The target is an HTH marR-type domain-containing protein from Limimaricola.

Target sequence: MTSHAAELTDLRADFVERLGVLAQAEGGSRNAGRLFGLLAFEGRAMTAAEIAEALRIGRSSVVEGAKYLETHGMSRRLGRKGQRQDEFELTPSVLPALQNWIRARRAAVCREFDEIISALPDEAGDTRERLESFARFHRRIEAAIASAQDETSRQ

Starting minibinder sequence: SSEFSKFSKDELAIIIEIFKDEIKEYKSLLKKLKKLNASSQPIFFAEAIIKDLKLYLKLAEEAYKNS

Predicted complex (target, then binder):
């Protein structure tokens, strides 16, 4: 493997993991986020077998991630003439996927704080109050972003 | 005016730094993608993210100036 090809493989892994972490932080599927990142990076339709090998995950995890993306309008399944297995690709328009991802960004932060808060012992009242205040601040930021996105979409 | 006008000046200062840091992170990613001649799709996504973050930063800065 050439040094250039090795660097591209490392960058792909980094990109895939970044999107997996973001999807998980948003309360979604980590595998769906990694699948989105792979398809975006490769810029082509891929079979479930190719995806499973690239992400080192089982076929069921590929199907689960693909279903998540389809439900959110981010990918589609292709049945090409002469092709024996379906391929998956991102939708032709990336804007709805990007808007959904940006909109959910602060919601994921809020859910992380809610999970930590729910795990606190009853005796941690002061800590709970501080984290709830921080979560409310981030929730307000998310609402402001969502409003800005909605206005942009109507224009 | 935007929904960012509902934040205090101190809150907006924090929000502005958050958006600036996020833009810096994605600009670093974009530079790596271009340097290694990655496909156009991840470059397009990084550029689109930066464009949206710049809009949010502009709105927060306008609210800060008017607060």
């Amino acid at each position: 493997m050439t040094s250039h090809a090795a660097e591209l493989t490392d960058l792909r892994a980094d990109f895939v993991e970044r999107l997996g972490v973001l999807a998980q932080a948003e309360g979604g599927s980590r595998n769906a986020g990694r699948l989105f990142g792979l398809l975006a990076f490769e810029g082509r339709a891929m079979t479930a077998a190719e995806i499973a090998e690239a992400l080192r995950i089982g076929r069921s995890s590929v199907v689960e991630g693909a279903k998540y993306l389809e439900t959110h309008g981010m990918s589609r399944r292709l049945g090409r003439k002469g092709q024996r297995q379906d391929e998956f690709e991102l939708t032709p328009s990336v804007l709805p996927a990007l808007q959904n991802w940006i909109r959910a960004r602060r919601a994921a932060v809020c859910r992380e704080f809610d999970e930590i808060i729910s795990a606190l012992p009853d005796e941690a009242g002061d800590t709970r109050e501080r984290l709830e205040s921080f979560a409310r601040f981030h929730r307000r930021i998310e609402a402001a972003i969502a409003s800005a996105q909605d206005e942009t979409s109507r224009q | 005016s935007s929904e960012f006008s509902k934040f205090s000046k101190d809150e907006l200062a924090i929000i502005i730094e958050i958006f600036k840091d996020e833009i810096k992170e994605y600009k670093s990613l974009l530079k790596k993608l271009k340097k290694l001649n990655a496909s156009s799709q991840p470059i397009f996504f990084a550029e689109a993210i930066i464009k949206d973050l710049k809009l949010y930063l502009k709105l927060a800065e306008e609210a800060y100036k008017n607060s």

All structures and outcomes here are a model's predictions, not laboratory measurements.

## Design 1: E11Q

The starting binder is the first template. Its E11, in helix 1, rests against target F137 and forms a salt bridge with target R140. With E11Q in place, the binder is predicted to underperform the template.

The model cannot place the variant reliably. Glutamine keeps roughly the shape of glutamate but lacks its charge, so the lost attraction to R140 is the likely cause. E11 stays.

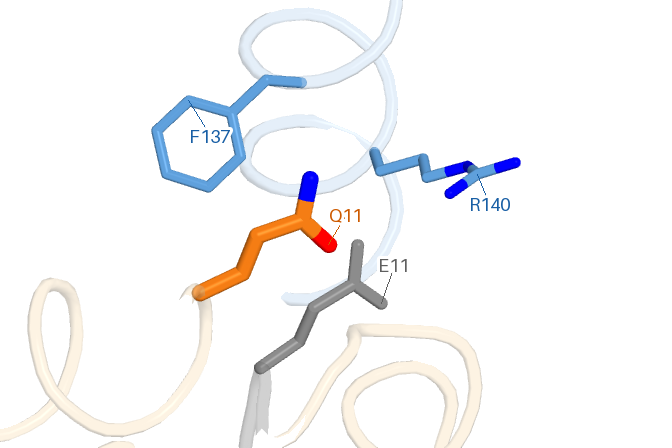
E11Q beside target F137 and R140, with the old side chain in gray, the new one in orange and target residues in blue. The close-ups each come from a single predicted structure, whose polar contacts are dashed; only those that persist from model to model count as bonds in the text.

## Design 2: A38K

Binder A38, in the loop between the helices, only grazes target L8. Were the binder to take on A38K, the predicted result would be essentially no change in binding.

The longer lysine reaches target F41. This contact may be too small to repay the cost of ordering a flexible side chain, and the template is unchanged.

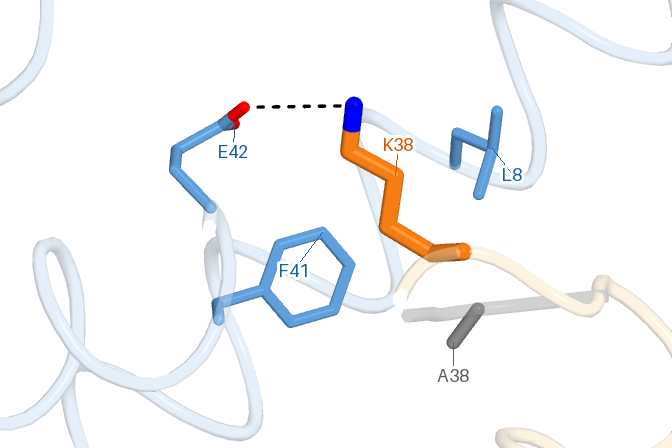
A38K near target L8, F41 and E42.

## Design 3: F45M

Binder F45, in helix 2, sits against target A40, L90 and V94. The F45M form of the binder is expected to grip the target about as tightly as the template does.

Methionine meets target F15 and L98 instead. In this template, a long, flexible hydrophobic side chain can apparently trade one nonpolar patch for another at little cost. The template keeps F45.

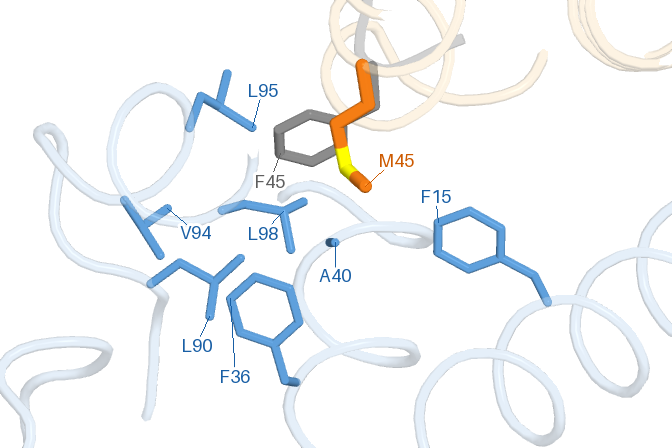
F45M among target F15, A40, L90, V94 and L98.

## Design 4: F4H

F4, in the binder's N-terminal loop, lies on target A144. For F4H, the model expects binding to fall sharply.

No dependable arrangement of the complex emerges. Histidine is smaller and more polar than phenylalanine, and probably makes a poor cover for alanine's nonpolar methyl group. F4 is retained.

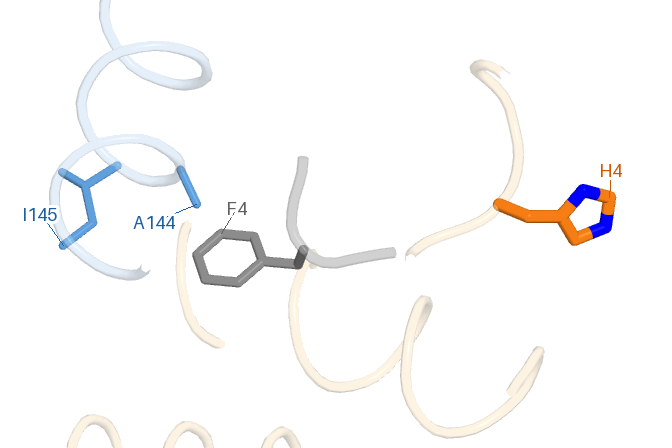
F4H near target A144 and I145, with the variant overlaid on the template's pose.

## Design 5: K35R+Q41T+L55Y

Binder K35, in helix 1, has no lasting contact with the target. In helix 2, Q41 touches target A40 and G43, and L55 brushes target T152. With K35R+Q41T+L55Y in place, the binder is predicted to outperform the template.

R35 forms a salt bridge with target E7, T41 keeps the contact with A40, and Y55 lightly touches target A148 and T152. The new charge pair is a plausible contributor, although the replacements cannot be judged separately. This design becomes the template.

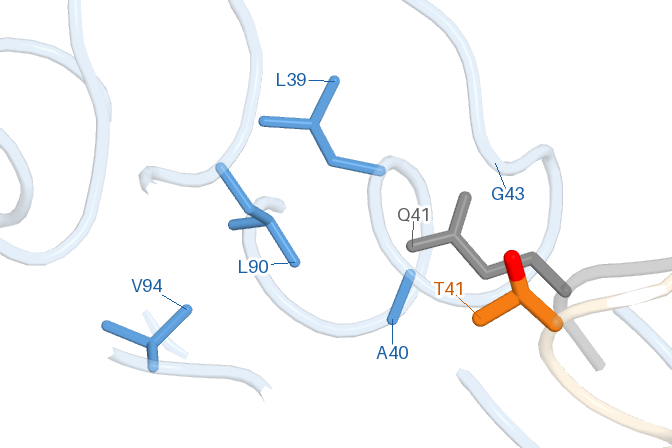
The Q41T replacement near target A40 and G43.

## Design 6: E22Y

Binder E22, in helix 1, makes a salt bridge with target R106. Were the binder to take on E22Y, the model would expect a large loss of binding.

The variant's position on the target becomes uncertain. A bulky, neutral ring presumably cannot stand in for a carboxylate facing arginine. E22 is kept.

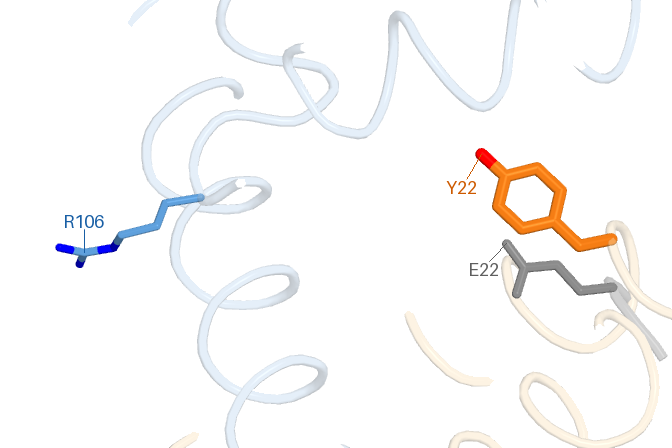
E22Y next to target R106.

## Design 7: E11Q+L36K+F45L

Binder E11 contacts target F137 and pairs with R140. Binder L36, late in helix 1, lies against target H4, E7 and L8, while binder F45 now touches target L98. The E11Q+L36K+F45L form is predicted to grip the target far less tightly.

The model settles on no convincing complex. E11Q is already unfavorable alone, and the other replacements may add to the damage by putting a charge beside L8 and shrinking a hydrophobic contact. None is carried forward.

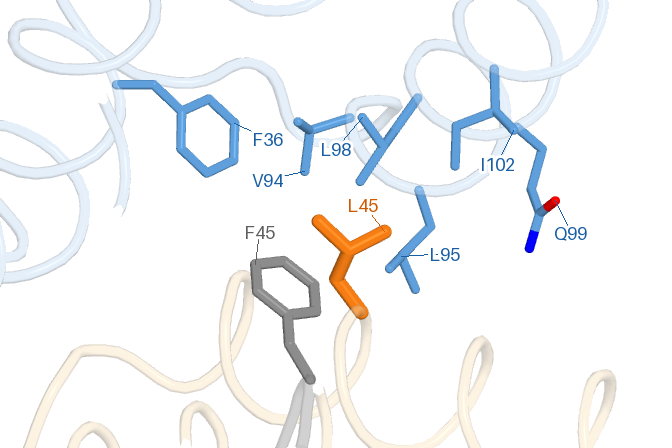
The F45L replacement among target V94, L95, L98 and I102.

## Design 8: P42A

Binder P42, near the start of helix 2, touches target F41. For P42A, the model expects binding to rise.

A42 contacts target F15 instead. Elsewhere, binder K32 reaches target L11, binder F44 reaches target L95, and the hydrogen bond from binder S39 moves from the backbone of target F41 to that of A40. Exchanging proline's rigid ring for a small, helix-friendly residue may let this end of the binder settle more snugly. P42A joins the template.

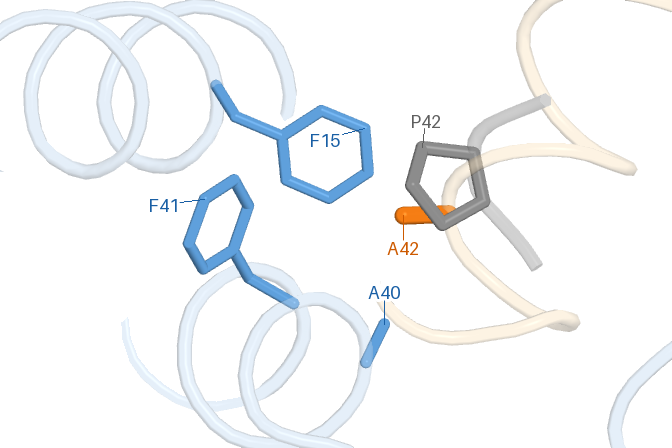
P42A near target F15, A40 and F41.

## Design 9: I15K

Binder I15, in helix 1, nestles against target F137 and I141. With I15K in place, the binder is predicted to fall short of the template.

Lysine only skims F137, and the binder shifts. Its L29 and L33 gain contact with target F15, but its E3 leaves target A144 and S147, and its F4 also leaves A144. A charge on this hydrophobic patch probably dislodges the binder's N-terminal end. I15 stays.

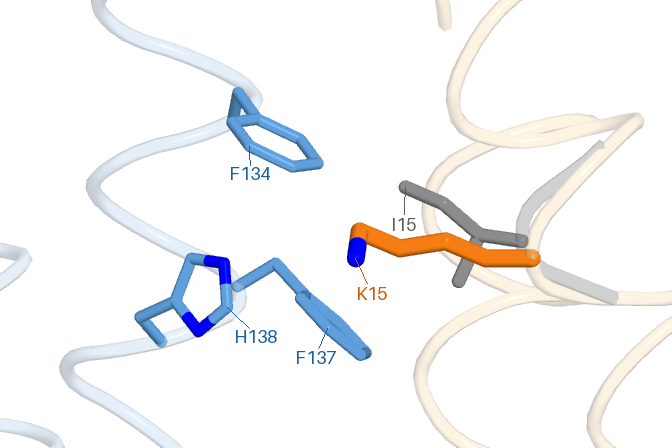
I15K near target F134, F137 and H138, with the old binder overlaid on the new pose.

## Design 10: Y56F

Binder Y56, in helix 2, lies along target I145, A148 and Q149 and hydrogen bonds to Q149. Were the binder to take on Y56F, predicted binding would stay about the same.

Phenylalanine touches the same residues without the hydrogen bond, suggesting that the ring matters more than the hydroxyl. Elsewhere, binder S39 gains a hydrogen bond to the backbone of target F41, and binder F44 loses contact with target L98. The template keeps Y56.

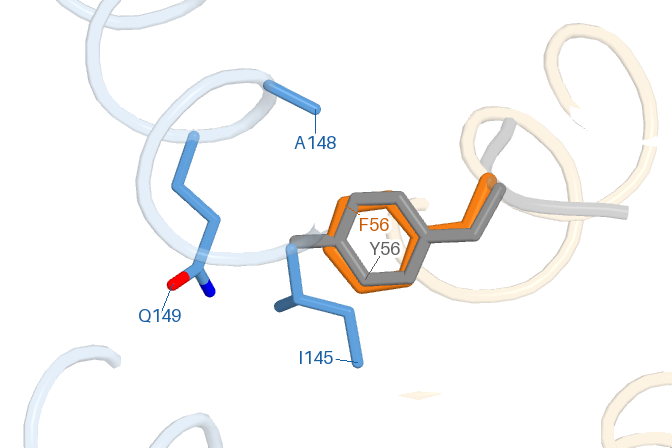
Y56F against target I145, A148 and Q149.

## Design 11: F4Y

This design returns to binder F4, which covers target A144. The F4Y form is expected to hold the target much less tightly.

Tyrosine still touches A144, and binder S39 gains a hydrogen bond to the backbone of target F41, so the contacts do not explain the drop. Since histidine also does badly here, the site may disfavor any polar group on the ring. F4 remains.

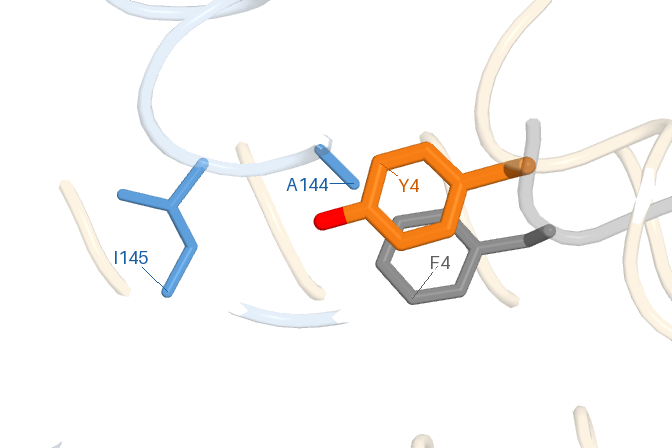
F4Y beside target A144 and I145.

## Design 12: L36F

Binder L36 now touches target H4, E7, L8 and L11. For L36F, the model expects binding to strengthen.

Phenylalanine keeps the same partners, and binder L33 gains contact with target F15. The broader ring likely covers this stretch of the target's N-terminal helix more fully. L36F is carried into the template.

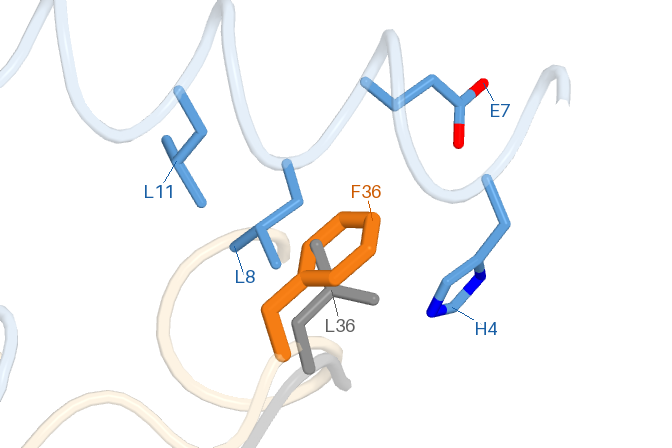
L36F against target H4, E7, L8 and L11.

## Design 13: A38K+S39P+A48T+S67A

In the binder's connecting loop, A38 now touches target F41, and S39 hydrogen bonds to the backbone of target A40 and F41. Binder A48, in helix 2, grazes target I102, while the C-terminal S67 makes no consistent contact. With A38K+S39P+A48T+S67A in place, the binder is predicted to outperform the template.

K38 lies against F41 and hydrogen bonds to its backbone. P39 gives up serine's hydrogen bonds and rests on target F41 and G43. T48 meets I102 more fully, and A67 stays clear of the interface. Binder F45 also gains contact with target R18, and binder Y55 settles onto target A148.

A stiffer loop and closer packing may both help. A38K alone is neutral on the starting binder, and no single replacement can be credited. The whole set enters the template.

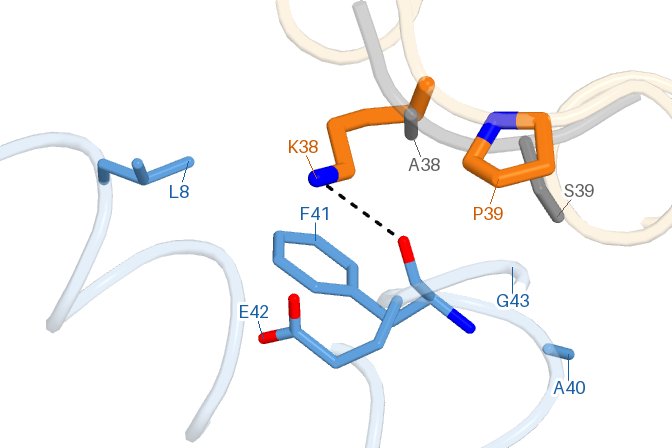
S39P and A38K near target A40, F41, E42 and G43.

## Design 14: E3V+F7L+L29D

In the binder's N-terminal loop, E3 touches target A144 and S147, and F7 sits against target F137, R140 and I141. Binder L29, in helix 1, lies along target R18. Were the binder to take on E3V+F7L+L29D, the predicted result would be a steep loss of binding.

The model cannot dock this variant with any certainty. Losing the F7 ring could weaken the loop's hold, and aspartate, despite the nearby arginine, is less suited than leucine to a helix. The cause cannot be isolated, and all three replacements are dropped.

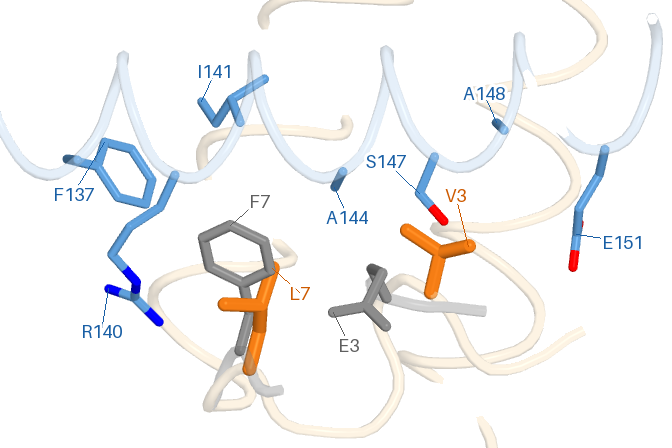
E3V and F7L near target F137, R140, I141, A144 and S147, with the variant overlaid on the template's pose.

## Design 15: F45L

In the current template, binder F45 is surrounded by target F15, R18, L19, L22, L98 and I102. The F45L form is predicted to grip the target far more weakly.

Leucine keeps F15, L19 and L98 but no longer reaches R18, L22 or I102. Binder L29 also loses its contact with R18, while binder E25 gains one. Leucine is probably too short to fill this pocket. The longer methionine is tolerated in design 3, though in different surroundings. F45 stays.

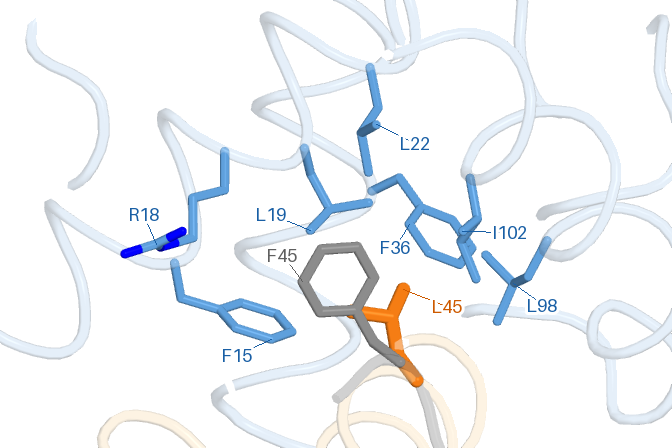
F45L among target F15, R18, L19, L22, L98 and I102.

## Design 16: I15V+E22Y+F36V+F45M

Binder I15 contacts target F137 and I141, and binder E22 now forms salt bridges with target R105 and R106. Binder F36 covers target H4, E7, L8 and L11, and binder F45 fills the pocket around target F15 and L98. For I15V+E22Y+F36V+F45M, the model expects binding to drop steeply.

No trustworthy complex results. E22Y alone is very unfavorable in design 6 and may be enough to explain this, though the other replacements also trim hydrophobic side chains at the interface. The template is unchanged.

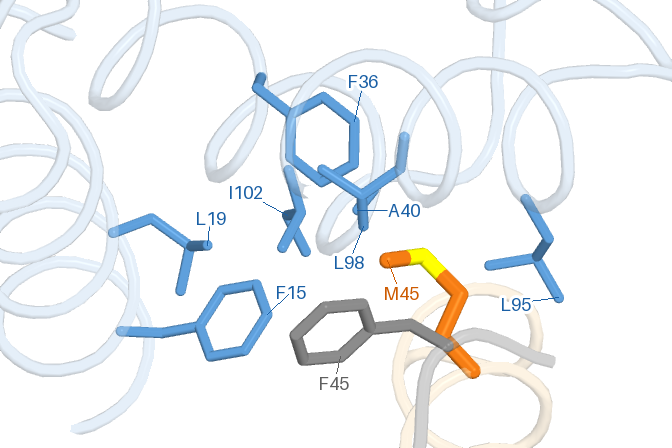
The F45M replacement among target F15, L19, L98 and I102.

## Design 17: F19A

Binder F19, in helix 1, presses against target I141 and I145. With F19A in place, the binder is predicted to fall well below the template.

Alanine makes no sustained contact with the target. The losses spread, as binder E3, Y26 and L29 part from target S147, R105 and R18, respectively. The large ring likely acts as an anchor that helps position the whole helix. F19 is retained.

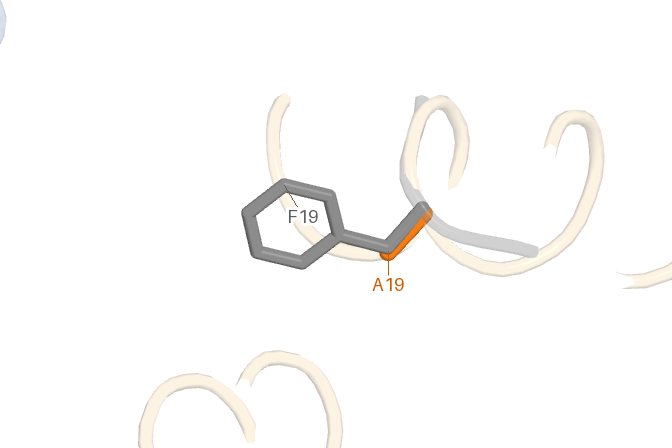
F19A, with the old binder overlaid on the new pose and no target residue near enough to be drawn.

## Design 18: P39L

Binder P39, in the connecting loop, rests on target F41 and G43. Were the binder to take on P39L, the model would expect a large loss of binding.

Leucine keeps F41 but loses G43. Binder Y26 loses its packing and hydrogen bond with target R18, and binder L33 leaves target F15. New contacts from binder F45 to target F36 and from binder D52 to target I102 apparently do not compensate. In this template, proline may hold the loop in a shape that keeps helix 1 seated. P39 stays.

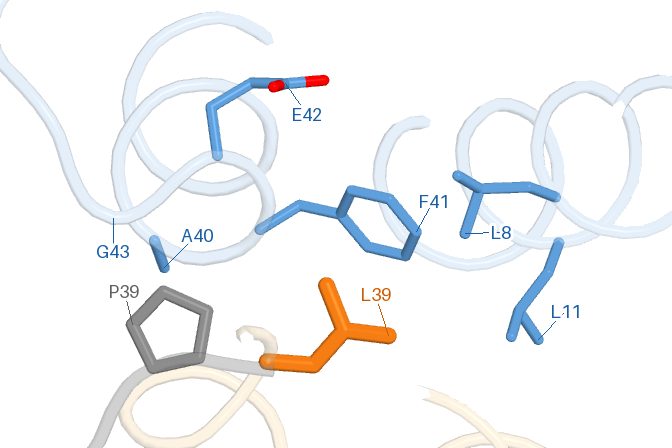
P39L near target A40, F41, E42 and G43.

## The final design

The best binder is design 13, which carries K35R+L36F+A38K+S39P+Q41T+P42A+A48T+L55Y+S67A. It is predicted to bind far better than the starting binder, and the model is confident in its interface.

Final sequence: SSEFSKFSKDELAIIIEIFKDEIKEYKSLLKKLKRFNKPSTAIFFAETIIKDLKYYLKLAEEAYKNA

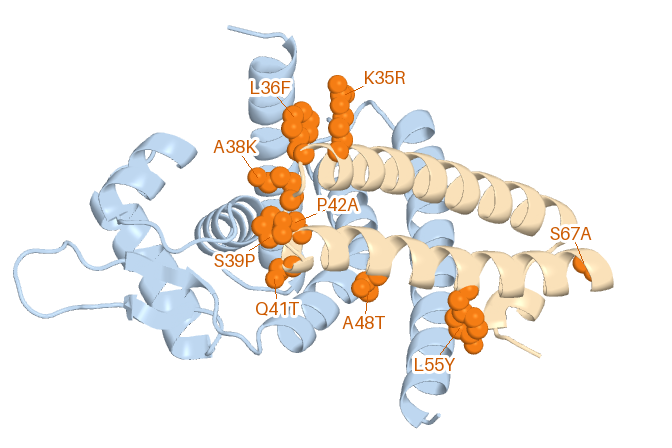
The whole final complex, with the target in pale blue, the binder in pale orange and the side chains that differ from the start as orange spheres.

## What the target wants

The predictions favor hydrophobic cover for the target's C-terminal helix, from F137 to Q149. Binder F4, I15 and F19 matter here, with F7 alongside them, and position 56 accepts either tyrosine or phenylalanine. They also favor a large hydrophobic side chain at binder position 45, where phenylalanine fills the pocket lined by target F15, L19, L22, L98 and I102, and phenylalanine over leucine at position 36, against the target's N-terminal helix.

Acidic residues are favored opposite the target's arginines: binder E11 facing R140, and binder E22 facing R105 and R106. Binder R35 pairs with target E7, though its benefit is seen only in combination. Around target F15, A40 and F41, the model prefers alanine to proline at binder position 42, and proline to leucine at position 39.

The predictions argue against neutralizing binder E11 or E22, putting a polar ring at position 4 or a charge at position 15, shrinking F19, or shortening F45 to leucine.